# Substitutions in an antibody Fv against ribosomal protein bS6

A lysine in a loop of the small ribosomal subunit protein bS6, from Chloroflexota, is the landmark of this site, with tyrosine, leucine and arginine side chains nearby. The binder is an antibody Fv. All structures and binding effects described here are computed, and none comes from a measurement.

Target sequence: MKNYELVFIVHPDLDENAFKDLVEKVKGWIVEAGGQVTKIDLWGKRRLAYLIRKQREGQYVLMHASMPSSACGVLERNLRFQEPVLRFLLTQQ

Starting Fv: VH: EVKLVESGGGLGQPGGSLRLSCATSGFTFSDYDMNWARQPPGKALEWLGFILKKSKGYTTEYSASVKGRFTISRDNSQGILYLQMNTLRAEDSATYYCAREIKSGMDYWGQGTSVTVSS VL: DVLMTQTPLSLPVSLGDQASISCRFSQSSLYNNLGLGLEWYLQKSGQSPKLLIYKASNRASGVPDRFSGSGSGTDFTLKISRVEAEDLGVYYCFQDYPAPDTFGGGTKLEIK

HC and LC mark the binder's heavy and light chains, each numbered sequentially rather than by an antibody scheme. The lysine is target K54, and the site spans target Y50 to R56 and R80 to L89. Each mutant is built on, and compared with, the template, meaning the best design so far.

## HC L52T

HC L52, in CDR-H2, packs against target K54. Threonine here is predicted to diminish binding, and the mutant has no reliable pose. The shorter, more polar side chain probably covers the lysine's hydrocarbon stem less well.

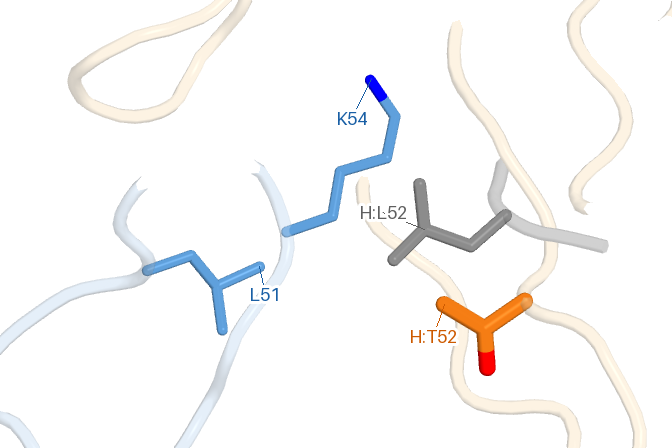
HC L52T near target L51 and K54, with the old side chain gray, the new one orange and target residues blue. Each close-up shows one of several predicted models, with close polar atoms joined by dashes; only those that persist from model to model count as bonds in the text.

## LC Y97W

LC Y97, in CDR-L3, lies against target I52, R53 and L86, pairs backbones with R53, and hydrogen-bonds to the L86 backbone. The tryptophan mutant ranks lower. Its placement is uncertain, but the indole is wider than tyrosine's ring and lacks the hydroxyl, and either difference could matter.

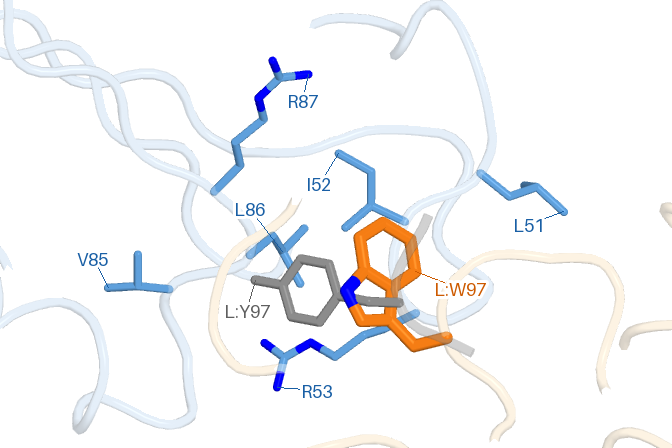
LC Y97W among target I52, R53, V85 and L86.

## HC K56L

HC K56, in CDR-H2, only grazes target K54 and Q55. With leucine, predicted binding is reduced and no convincing complex emerges. So faint a contact does little to explain the loss.

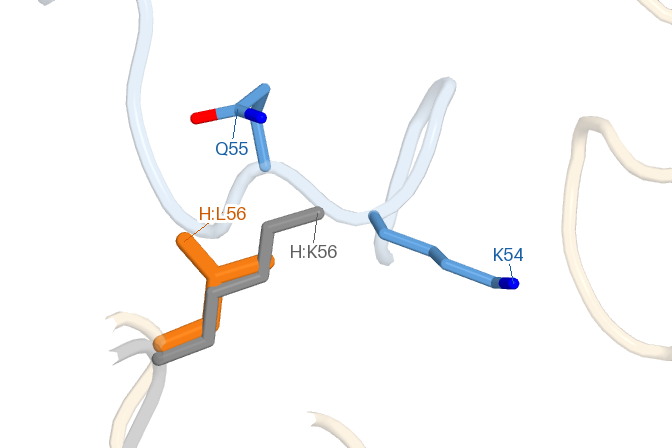
HC K56L, overlaid on the template's pose, beside target K54 and Q55.

## LC A99M

LC A99, in CDR-L3, rests on target L51 and shares a backbone hydrogen bond with it. Methionine ranks lower, leaving the pose unresolved. Where two backbones come this close, there may be little room for a long side chain.

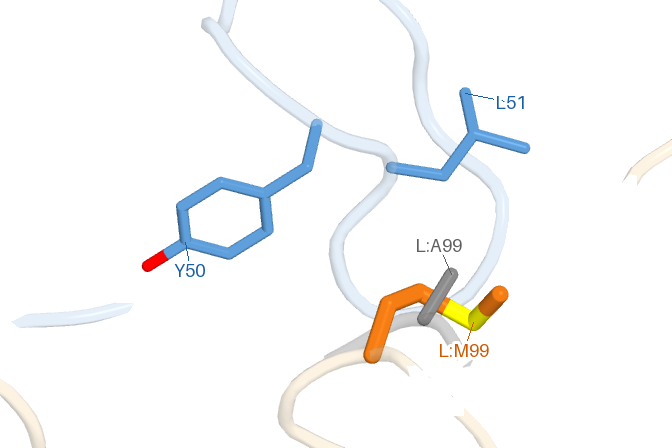
LC A99M, overlaid on the template's pose, near target Y50 and L51.

## HC K56V

Valine replaces the lysine that brushes target K54 and Q55. The substitution is predicted to diminish binding, with no dependable pose. Like leucine, valine puts hydrocarbon at what may be a solvent-exposed edge.

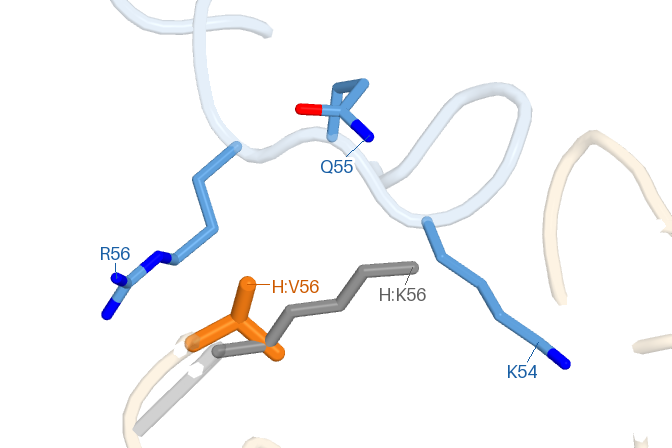
HC K56V, overlaid on the template's pose, near target K54, Q55 and R56.

## LC Y97Q

Glutamine takes the place of the ring lying against target I52, R53 and L86. Predicted binding is reduced, and the Fv cannot be placed with confidence. An amide can still hydrogen-bond, but probably lacks tyrosine's reach and flat packing face.

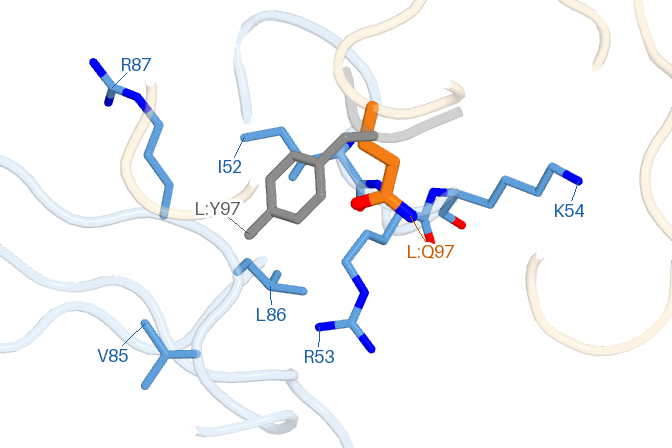
LC Y97Q, overlaid on the template's pose, among target I52, R53 and L86.

## HC F50L

HC F50, in CDR-H2, contacts target L51 and K54. Leucine is predicted to boost binding, and this mutant becomes the template. HC L50 keeps both contacts, while new packing appears elsewhere: HC L52 on target L51, LC Y31 on target R87, and LC N32 on target V85. The smaller side chain may let the Fv settle closer.

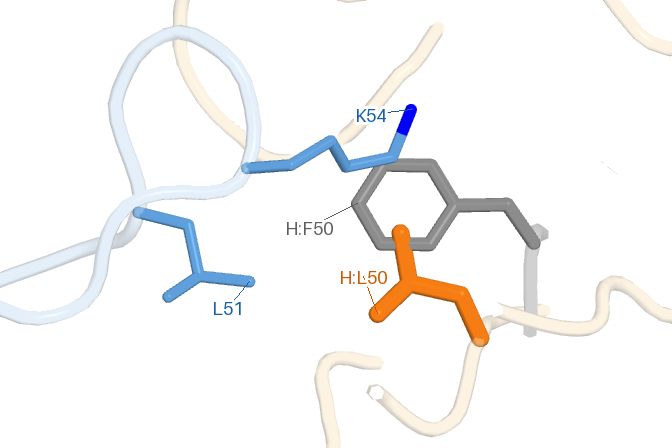
HC F50L beside target L51 and K54.

## LC Y31D

In the new template, LC Y31 of CDR-L1 hydrogen-bonds to target Y50 and packs against Y50, I52 and R87. Aspartate ranks lower and yields no trustworthy pose. Any attraction to the arginine apparently fails to make up for the missing ring.

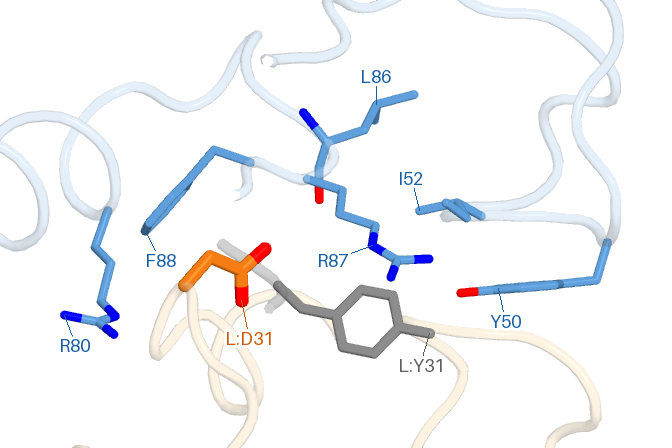
LC Y31D, overlaid on the template's pose, near target Y50, I52 and R87.

## LC L30N

LC L30, in CDR-L1, leans on target R87 and pairs backbones with target F88. With asparagine, predicted binding is essentially unchanged, so the template keeps leucine. Both contacts persist, suggesting that neither needs a hydrophobic side chain.

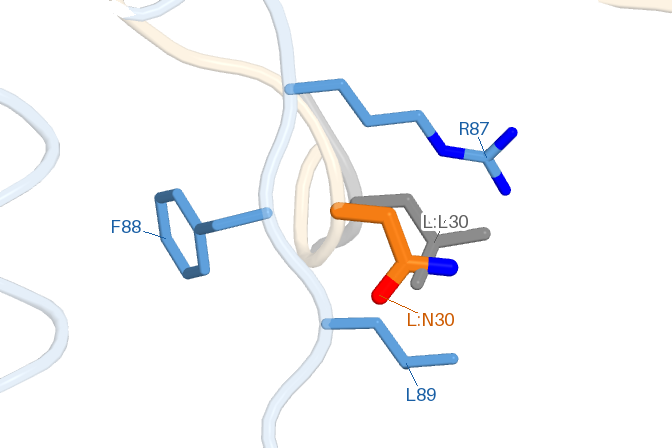
LC L30N beside target R87, F88 and L89.

## HC K56I

In this template, the backbone of HC K56 hydrogen-bonds to target R56. Isoleucine ranks far lower, with no reliable pose. A backbone bond does not require lysine as such, so the lost charge or an altered loop shape may be responsible.

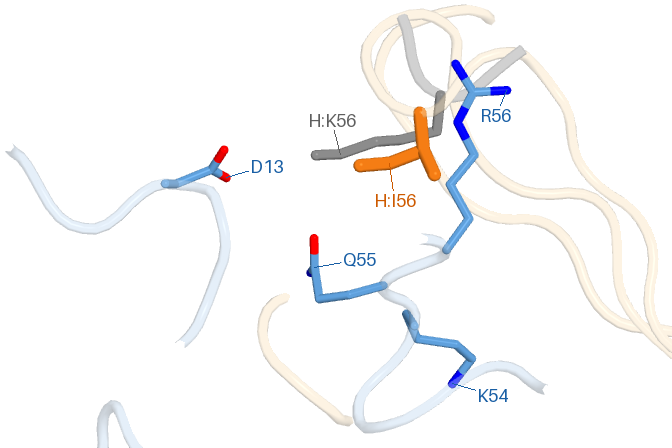
HC K56I, overlaid on the template's pose, near target D13, Q55 and R56.

## LC Y31L

Leucine replaces the tyrosine that touches target Y50, I52 and R87. Predicted binding is sharply reduced, and the arrangement of the complex is uncertain. Taken with aspartate, this suggests that neither a polar group nor hydrocarbon alone replaces a ring bearing a hydroxyl.

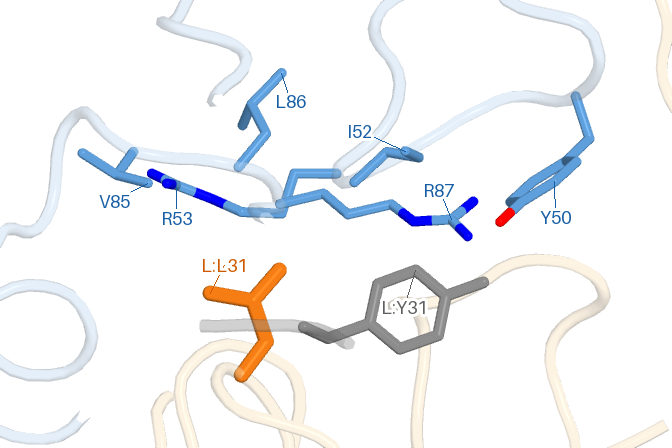
LC Y31L, overlaid on the template's pose, near target Y50, I52 and R87.

## LC N32G

LC N32, in CDR-L1, packs against target R80 and V85, hydrogen-bonds to the backbones of Q82 and V85, and pairs its own backbone with that of L86. Glycine is predicted to boost binding greatly, and it joins HC L50 in the template.

Only the L86 bond remains at this position, but neighboring LC N33 gains a backbone-to-backbone hydrogen bond with target R80. Glycine allows tight turns and close approach, which may let the loop fit better. A side chain with many contacts is not necessarily helping.

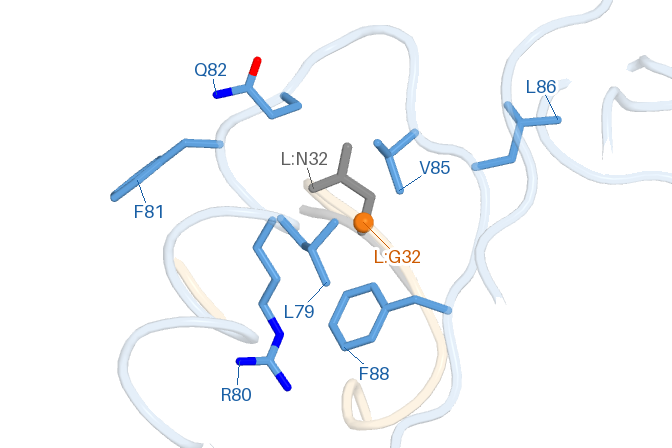
LC N32G near target R80, Q82, V85 and L86.

## LC Y97R

LC Y97 still lies against target I52, R53 and L86, and now hydrogen-bonds to the backbones of both V85 and L86. Arginine ranks far lower and gives no credible pose. It removes the ring and brings positive charge near target R53, both plausible costs.

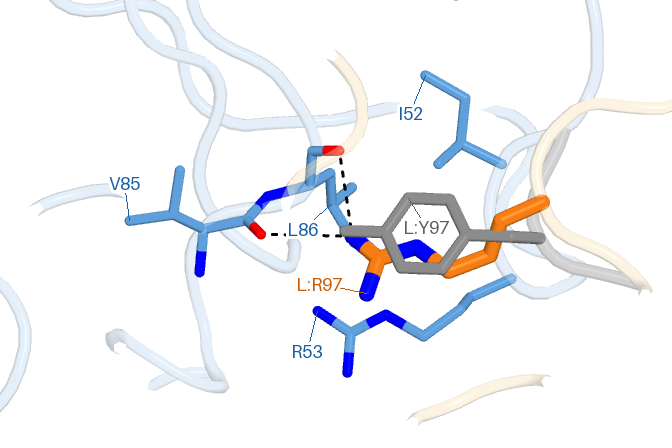
LC Y97R among target I52, R53, V85 and L86.

## HC K56Y

Tyrosine replaces the lysine whose backbone bonds to target R56. This is predicted to diminish binding severely, with the pose left in doubt. Every replacement tried here is uncharged and more hydrophobic, so lysine's charge or flexibility may matter, though the contacts do not settle why.

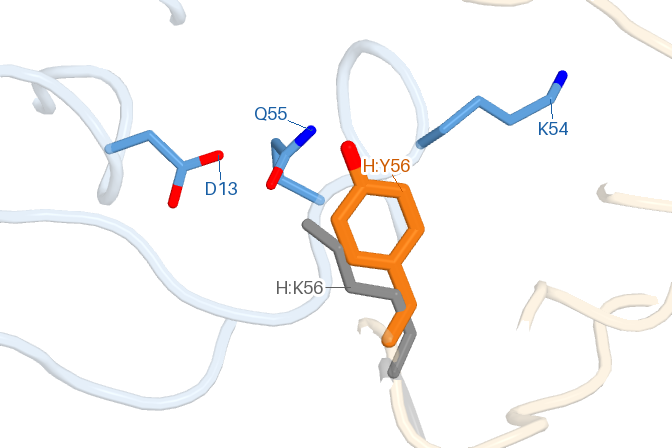
HC K56Y, overlaid on the template's pose, near target D13, K54 and Q55.

## LC Y97F

Phenylalanine removes just the hydroxyl from LC Y97, which reaches the backbone of target V85 and L86. The mutant ranks lower. Its ring still packs against target I52, R53 and L86, and the backbone pairing with R53 survives, but the bonds to V85 and L86 vanish. This is the clearest sign that the hydroxyl itself contributes.

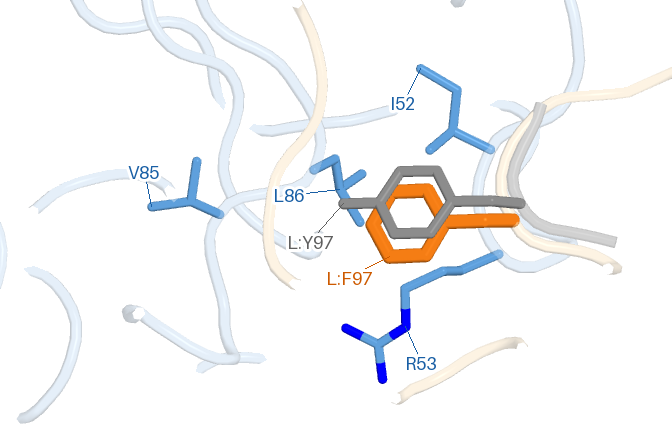
LC Y97F among target I52, R53, V85 and L86.

## LC D96V

LC D96, in CDR-L3, forms a salt bridge with target K54. With valine, predicted binding is greatly reduced and no firm pose is found. The likely cost is replacing a countercharge to the lysine with hydrocarbon.

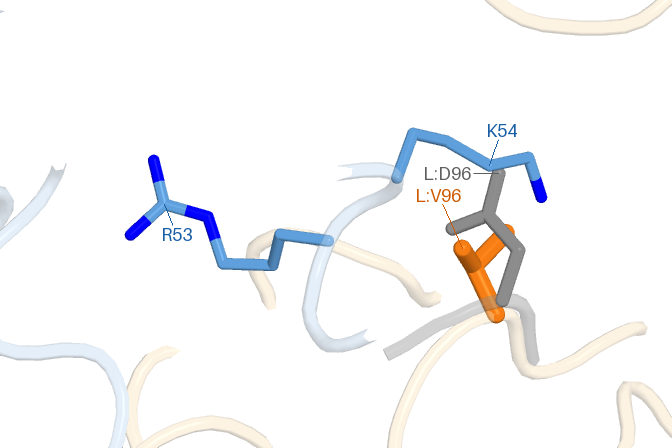
LC D96V, overlaid on the template's pose, beside target R53 and K54.

## LC L30N with LC G32 present

LC L30 still touches target R87 and pairs backbones with F88, but the template now has glycine two positions along. This time asparagine improves predicted binding and is carried forward. Its contacts match leucine's and do not explain the gain. Asparagine may suit the shape of the glycine-containing loop, so a neutral substitution can be worth retesting after a neighbor changes.

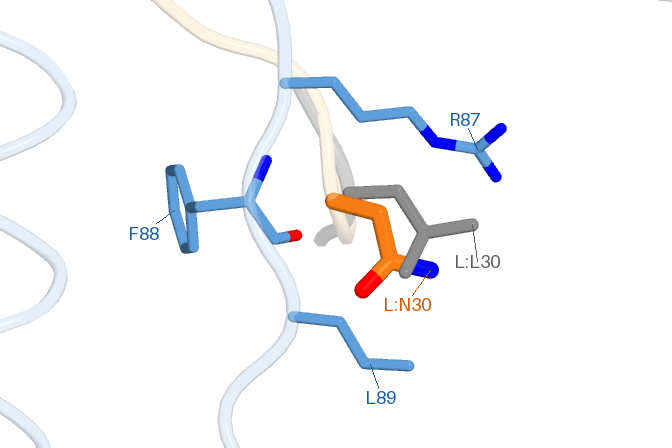
LC L30N beside target R87, F88 and L89.

## LC Y97W with HC L50 and LC N30/G32 present

Tryptophan again replaces the tyrosine that packs against target I52, R53 and L86 and bonds to the V85 and L86 backbone. The mutant ranks far lower.

The indole keeps the packing, and the backbone pairing with R53 holds, but the bonds to V85 and L86 are lost. Elsewhere, HC E61 loses its hydrogen bond to the target L51 backbone and LC N30 no longer packs on target R87, while LC K55 gains a salt bridge with target E83. The larger ring probably shifts the interface, on top of lacking the hydroxyl.

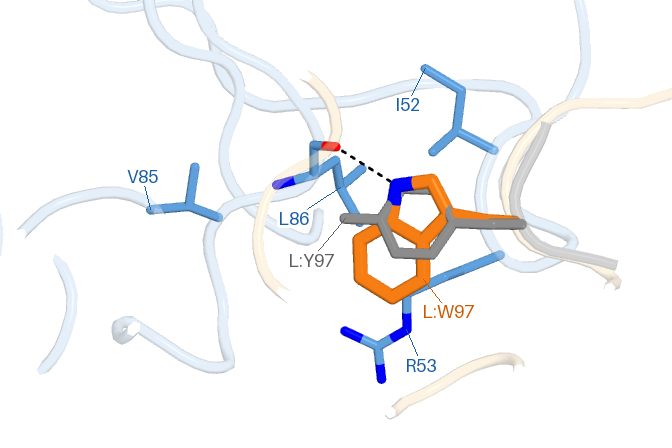
LC Y97W among target I52, R53, V85 and L86.

## The final design

The best design carries HC F50L and LC L30N/N32G. It ranks far higher than the starting Fv, and its interface is predicted with confidence.

Final Fv: VH: EVKLVESGGGLGQPGGSLRLSCATSGFTFSDYDMNWARQPPGKALEWLGLILKKSKGYTTEYSASVKGRFTISRDNSQGILYLQMNTLRAEDSATYYCAREIKSGMDYWGQGTSVTVSS VL: DVLMTQTPLSLPVSLGDQASISCRFSQSSNYGNLGLGLEWYLQKSGQSPKLLIYKASNRASGVPDRFSGSGSGTDFTLKISRVEAEDLGVYYCFQDYPAPDTFGGGTKLEIK

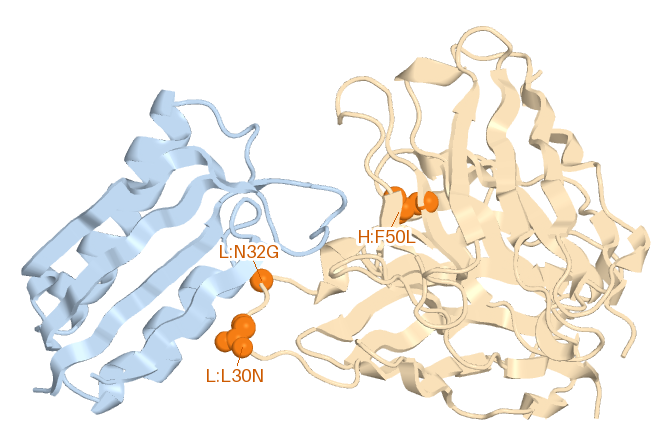
The final complex, with the target pale blue, the binder pale orange and the side chains changed from the start as orange spheres.

## What the predictions favor against bS6

Around target K54, the predictions favor acids for the charge and moderate hydrophobic bulk for the stem. HC E101, LC D96 and LC D101 form salt bridges with it, although only LC D96 is tested by substitution. HC L50 and HC L52 pack against it, and are preferred to phenylalanine and threonine, respectively.

Tyrosine is favored at LC 97, where its ring meets target I52, R53 and L86 and its hydroxyl reaches the V85 and L86 backbone. It is also favored at LC 31, against target Y50 and R87.

Where backbones pair, compact residues fare well: alanine at LC 99 against target L51, glycine at LC 32 against target L86 and, once that glycine is present, asparagine at LC 30 against target F88.

The predictions argue against replacing either tyrosine, adding bulk at LC 99, or removing the acid at LC 96. They also disfavor hydrophobic replacements for HC K56, which in the final model hydrogen-bonds to target Q55 and, through its backbone, to target R56.